# Nanobody variants against malonate decarboxylase acyl carrier protein

Our target was the acyl carrier protein of malonate decarboxylase, from Pseudomonadota. The site centred on a glutamate-rich strand near its N-terminus, together with a second strand, nearby loops and part of a helix.

The target sequence: MEILEFEFKAGAPATQRCLVGCVGSGDLEVLMEPNVDGVLSVQVTTSVDGSEARWQNLFERMFAESLYPAMKLEINDFGATPGVVRLRIEQGLEEMGHA

The starting binder, a 126-residue nanobody: EVQLVESGGGLVQPGGSLRLSCAASGRTSDVAAYAWYRQAPGKGRELVAGIFRSGRTVYADSVKGRFTISRDNAKNTLYLQMNSLRPEDTAVYYCVASSQGFVSSSSHGDKYFEYWGQGTLVTVSS

Here is the predicted structure of the unmutated complex.
């Protein structure tokens, strides 16, 4: 398993904790929680070797030019496509924004 | 452009301690992550420790609990405190910097660092 660590600028901290996704082939589990340090930190644990460029490209496109809430994302990946990854994160943001 | 200059390498006995320093200059405000990489003879480069602009740190499993990365922002200086040194820690240690906030434990993580120091040799031997 490879561990990848990311950090991006963020806006105001998220206000609640959320768990989305499931453990299964082609999916991922994302724990999302407030980050009082004012940044967006992402830890990816993936079963897919050599996937660094896909994760970096995805998160750069998502987070580098758009200001998301400050949160910690802990991702357990089981071969999710970039589209599924984006979907699960957006799902969690919706759930946290309905507090 | 960022320039990085390492110092503090040398010969030390097993179980000993050593502190590496890295002076950063140039456009350091663009740096999102600093790290230490090492390369033993005949081996590939490997991550030792990384530090993000926020101060959040990442460590290779082989050095957790023995090495500490830190940074003095006022001096633009990166440090690596190495305790309980072992012969397998023998390597050239490189200070590196990136404009991207990404640190990977994989064998390909080094390609995400644009700026490299010249390296400082650490030898752990009786």
């Amino acid at each position: 398993m490879e561990i990848l660590e990311f950090e991006f600028k963020a806006g105001a901290p998220a206000t609640q904790r959320c768990l989305v996704g499931c453990v299964g082939s082609g999916d991922l589990e994302v724990l999302m929680e407030p980050n009082v340090d004012g940044v967006l930190s992402v830890q990816v644990t993936t079963s897919v070797d050599g996937s660094e460029a896909r994760w970096q490209n995805l998160f750069e496109r998502m987070f580098a030019e758009s200001l998301y809430p400050a949160m910690k994302l802990e991702i357990n990946d089981f071969g999710a496509t970039p589209g599924v990854v984006r979907l699960r994160i957006e799902q969690g943001l919706e759930e946290m924004g309905h507090a | 452009e960022v320039q990085l200059v390492e110092s503090g390498g040398g010969l030390v006995q097993p179980g000993g301690s050593l502190r590496l320093s890295c002076a950063a200059s140039g456009r350091t405000s663009d740096v999102a992550a600093y790290a230490w990489y090492r390369q033993a003879p005949g081996k590939g480069r490997e991550l030792v420790a990384g530090i993000f602009r926020s101060g959040r740190t990442v460590y290779a499993d082989s050095v957790k609990g023995r090495f500490t990365i830190s940074r003095d922002n006022a001096k633009n200086t990166l440090y690596l405190q190495m305790n309980s040194l072992r012969p397998e820690d023998t390597a050239v240690y490189y200070c590196v910097a990136s404009s991207q906030g990404f640190v990977s434990s994989s064998s390909h993580g080094d390609k995400y660092f644009e700026y490299w120091g010249q390296g400082t040799l650490v030898t752990v031997s009786s």

Every structure and every effect on binding here was computed rather than measured. Residues were numbered sequentially along each chain, without an antibody scheme. Each trial made one substitution in the best design so far, which we'll call the parent.

## 1. S107P

S107P replaced a CDR3 serine that had no consistent contact with the target. With proline introduced, the predicted affinity rose, and this variant became the parent. Pro107 only grazed target Glu2, while binder Tyr112 gained packing against target Gln56. Proline restricts the backbone, so it may have steadied the loop.

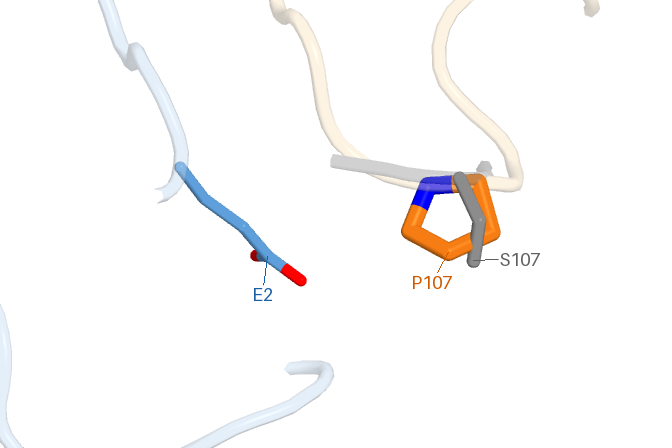
S107P beside target Glu2, with the old side chain gray, the new one orange and the target blue. In every panel, a dashed line is a polar contact in that particular model; the description keeps to bonds found in a majority of the models.

## 2. V58Y

In CDR2, Val58 rested against target Glu5. V58Y was predicted to make a poorer binder than the parent. The tyrosine merely brushed target Ile3 and Glu5, suggesting that its ring could not settle where the compact valine had.

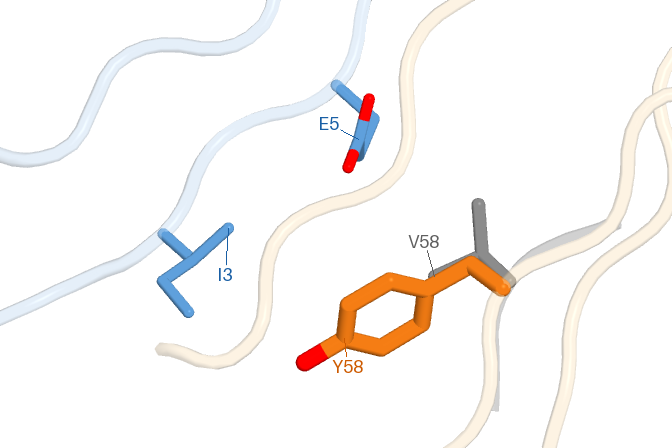
V58Y with target Ile3 and Glu5.

## 3. S104R

Ser104, in CDR3, lightly touched target Ile3 and Leu4. From what the model said, S104R likely diminished binding greatly. No reliable bound arrangement emerged. Both neighbours of this serine lay along the target strand, so there may have been little room for arginine.

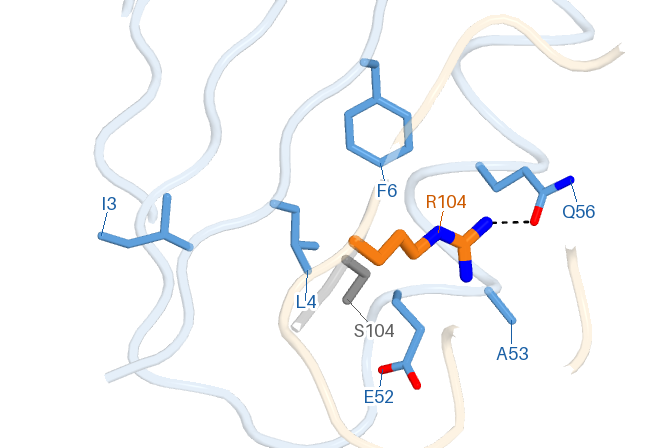
S104R with target Ile3, Leu4, Phe6 and Glu52.

## 4. F102Y

Phe102 of CDR3 lay against Leu4 and Phe6 on the target's strand and Glu52 and Gln56 on its helix. The binder bearing F102Y was predicted to engage less tightly than the parent. Tyrosine kept the strand contacts but lost the helix, although binder Ser104 now packed against target Leu4. The added hydroxyl probably fitted poorly between strand and helix.

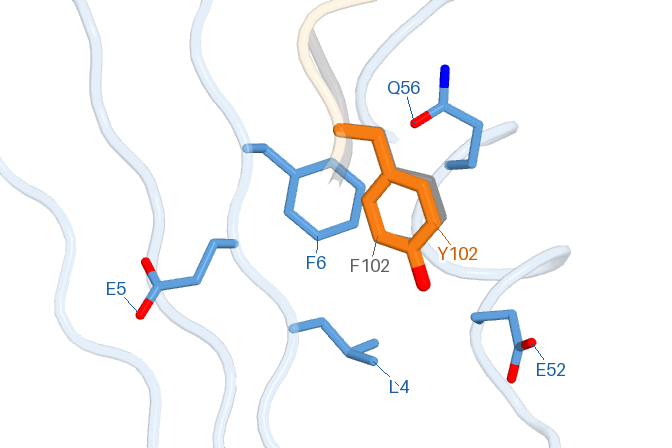
F102Y with target Leu4, Phe6, Glu52 and Gln56.

## 5. S54G

Ser54 in CDR2 hydrogen-bonded to target Glu7 through both backbone and side chain, and touched target Val39. Modelled binding after S54G was weaker. Of those contacts only the backbone bond survived, and binder Tyr112 also left target Gln56. The serine hydroxyl apparently helped hold the carboxylate.

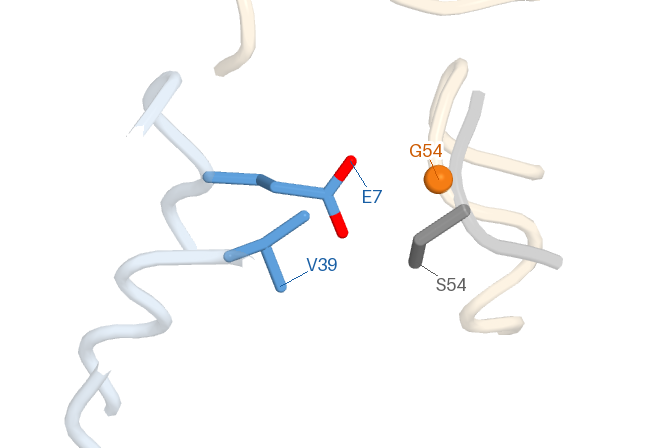
S54G with target Glu7 and Val39.

## 6. Q100R

Gln100, in CDR3, made a hydrogen bond to target Gln56. The Q100R variant was expected to bind about as well as the parent, and was not kept. Arginine gave up the bond and only skimmed target Gln56 and Glu60. Perhaps that bond mattered little, or attraction to the acidic surface offset its loss.

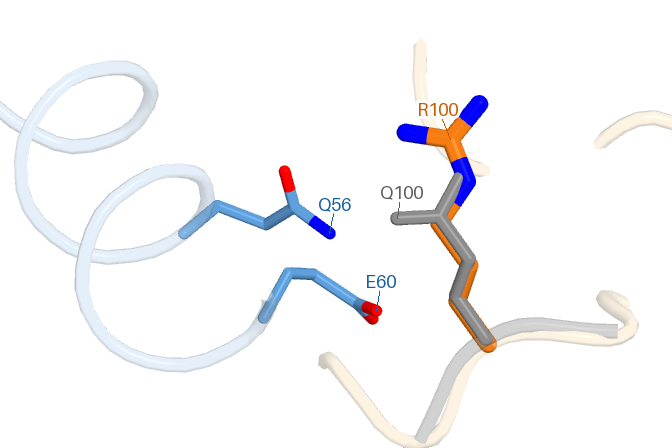
Q100R with target Gln56 and Glu60.

## 7. S106H

Further along CDR3, Ser106 hydrogen-bonded to target Glu52. With S106H introduced, the computed affinity fell. Histidine still bonded to that glutamate and added packing, but binder Tyr112 lost its contact with target Gln56. The larger side chain may have nudged the loop.

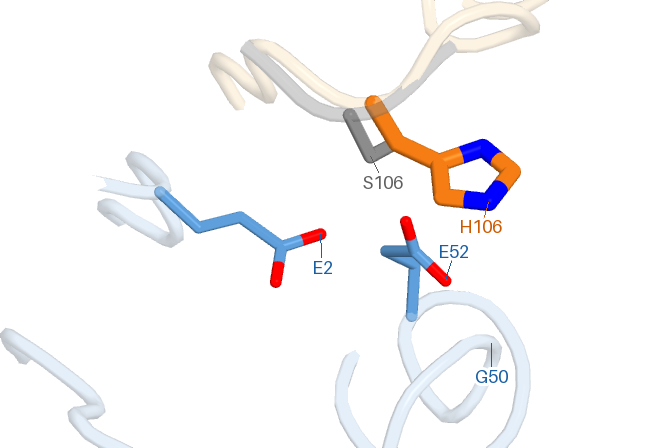
S106H with target Glu2, Gly50 and Glu52.

## 8. F102E

F102E put an acid in place of the CDR3 ring that spanned target Leu4, Phe6, Glu52 and Gln56. It was predicted to leave a far poorer binder than the parent. The model could not place the nanobody with confidence. Plausibly, glutamate both removed hydrophobic packing and repelled an already acidic site.

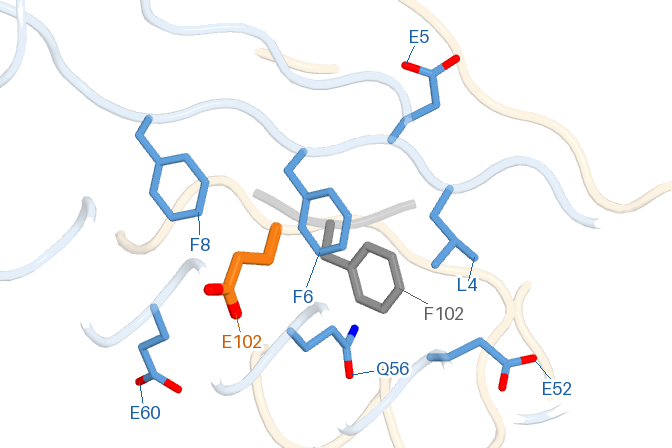
F102E with target Leu4, Phe6, Glu52 and Glu60.

## 9. S54Y

Back in CDR2, S54Y enlarged the serine that held target Glu7 and touched Val39. According to the model, it likely diminished binding. Tyrosine kept the backbone bond and lay against target Glu7, Phe8 and Lys9, while binder Arg53 and Gly55 gained backbone bonds to Glu7. However, the binder lost Arg56's salt bridge and Gly101's backbone bond to that glutamate, along with Gln100's bond to target Gln56. The new contacts seemed to displace more valuable ones.

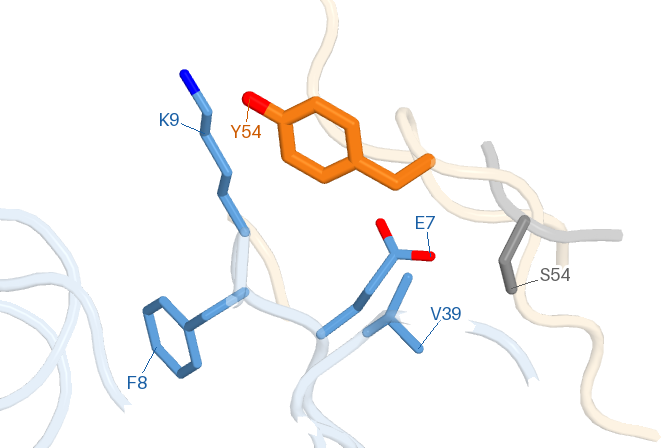
S54Y with target Glu7, Phe8, Lys9 and Val39.

## 10. R56I

Arg56 of CDR2 formed salt bridges with target Glu5 and Glu7 and a hydrogen bond to the backbone of Phe6 between them. The binder bearing R56I was predicted to engage far less tightly than the parent. It had no dependable placement on the target, probably because isoleucine's side chain could supply none of those polar interactions.

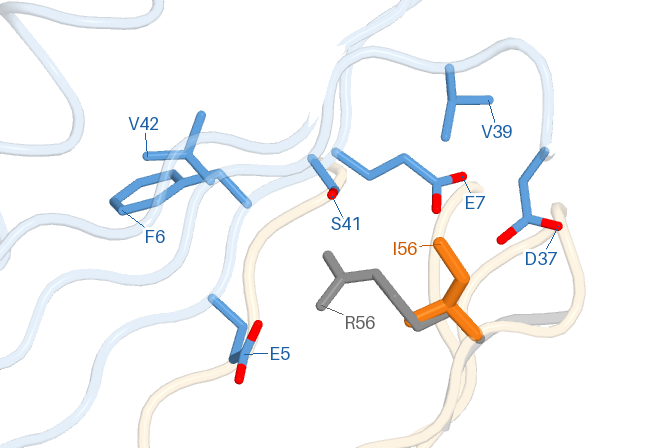
R56I with target Glu5, Phe6, Glu7 and Ser41.

## 11. S104G

S104G removed the small CDR3 side chain at the position grazing target Ile3 and Leu4. Computed binding afterwards was much weaker. Glycine still brushed Ile3, and so small a contact change did not explain the drop. Extra backbone flexibility was one possible cause.

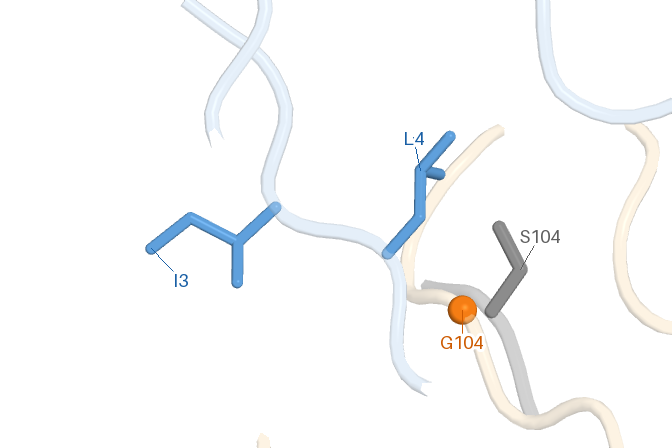
S104G with target Ile3 and Leu4.

## 12. G101N

Gly101 in CDR3 paired backbone to backbone with target Glu7. The G101N variant was expected to bind far less avidly than the parent. Yet asparagine kept that bond, added another to the same backbone and touched target Phe8. Binder Ser104 also gained a bond to target Glu52, while binder Tyr112 left target Gln56. These contacts hardly explained the result; perhaps the loop needed a backbone shape that glycine adopts most easily.

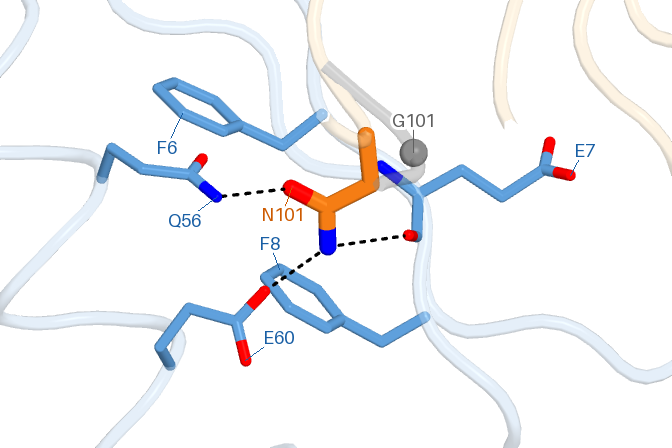
G101N with target Glu7, Phe8 and Gln56.

## 13. F102R

F102R brought a positive charge to where CDR3's phenylalanine met target Leu4, Phe6, Glu52 and Gln56. With this substitution, the predicted affinity fell sharply. No convincing complex formed in the model. Since both charges fared badly here, the likely common cause was loss of the nonpolar ring.

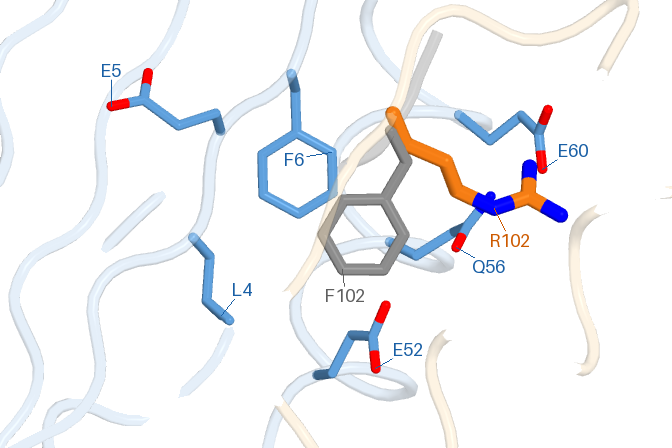
F102R with target Leu4, Phe6, Glu52 and Gln56.

## 14. S105L

Ser105 of CDR3 had hydrogen-bonded to target Ile3 in the starting design, but in the parent it only brushed Glu2 and Ile3. S105L was predicted to make a better binder, and was carried forward alongside S107P. Leucine packed against target Ile3, and the backbone bond between them returned. Contact between the two hydrophobic side chains probably secured this end of the strand pairing.

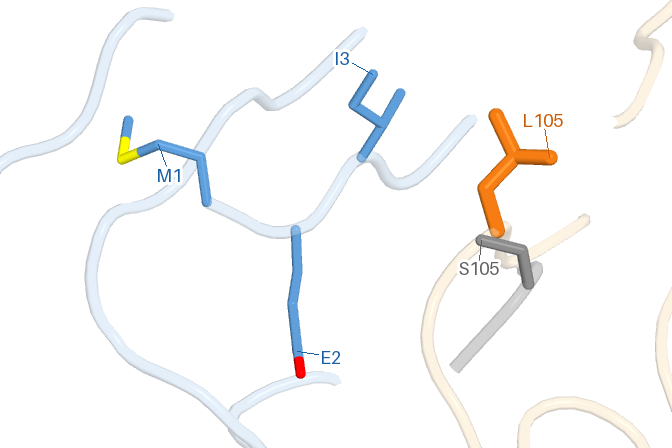
S105L with target Met1, Glu2 and Ile3.

## 15. V58R

V58R replaced the CDR2 valine that leaned on target Glu5. From what the model said, it likely weakened binding severely. Despite the complementary charge, no trustworthy bound structure resulted. Taken with the tyrosine variant, this suggested limited room for large side chains.

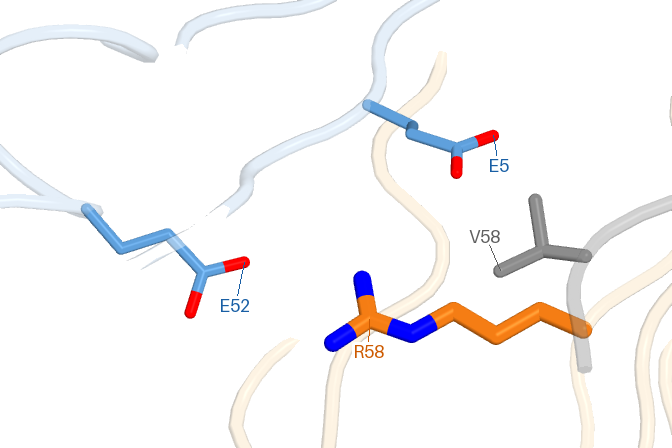
V58R with target Glu5 and Glu52.

## 16. S29F

Ser29 sat in CDR1, without any lasting target contact. The binder bearing S29F was predicted to engage about as tightly as the parent, which stayed in place. Phenylalanine made no stable contact either, presumably because the position lay too far from the site.

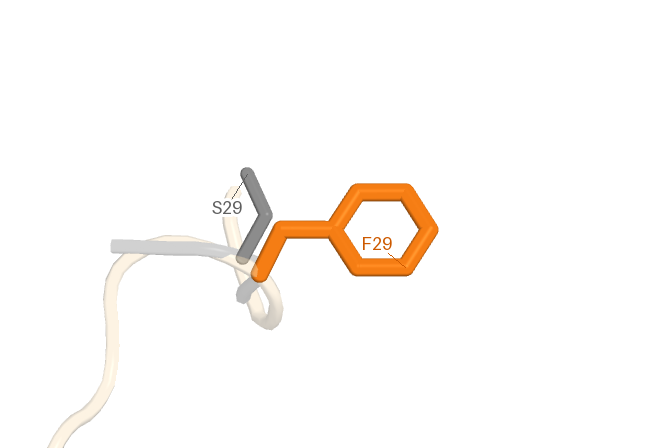
S29F, with no target residue near enough to draw.

## What the target favored

The best design overall was S105L+S107P, predicted to bind far better than the start.

Its sequence: EVQLVESGGGLVQPGGSLRLSCAASGRTSDVAAYAWYRQAPGKGRELVAGIFRSGRTVYADSVKGRFTISRDNAKNTLYLQMNSLRPEDTAVYYCVASSQGFVSLSPHGDKYFEYWGQGTLVTVSS

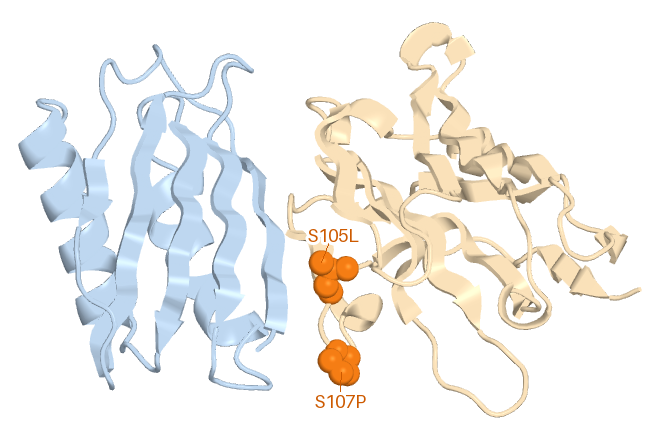
The final complex, with the target pale blue, the binder pale orange and the S105L+S107P side chains as orange spheres.

So what should we take away? The predictions favored a CDR3 running along the target's N-terminal strand, with binder Gly101, Val103 and Leu105 making backbone bonds to target Glu7, Glu5 and Ile3. Within that loop they preferred glycine at 101, phenylalanine bridging strand and helix at 102, serines at 104 and 106, hydrophobic leucine at 105 and proline at 107. Binder Phe52 and Tyr112 added aromatic packing on strand and helix respectively, though neither was varied.

In CDR2, the predictions favored Arg56 bridging target Glu5 and Glu7, a small hydrogen-bond donor at 54 and compact valine at 58. They argued against extra bulk at binder positions 54, 58, 101, 104 and 106, glycine at 54 or 104, and a hydroxyl or charge at 102. Even on this acidic site, no added arginine improved predicted binding: positive charge was favored at 56, where it reached both glutamates.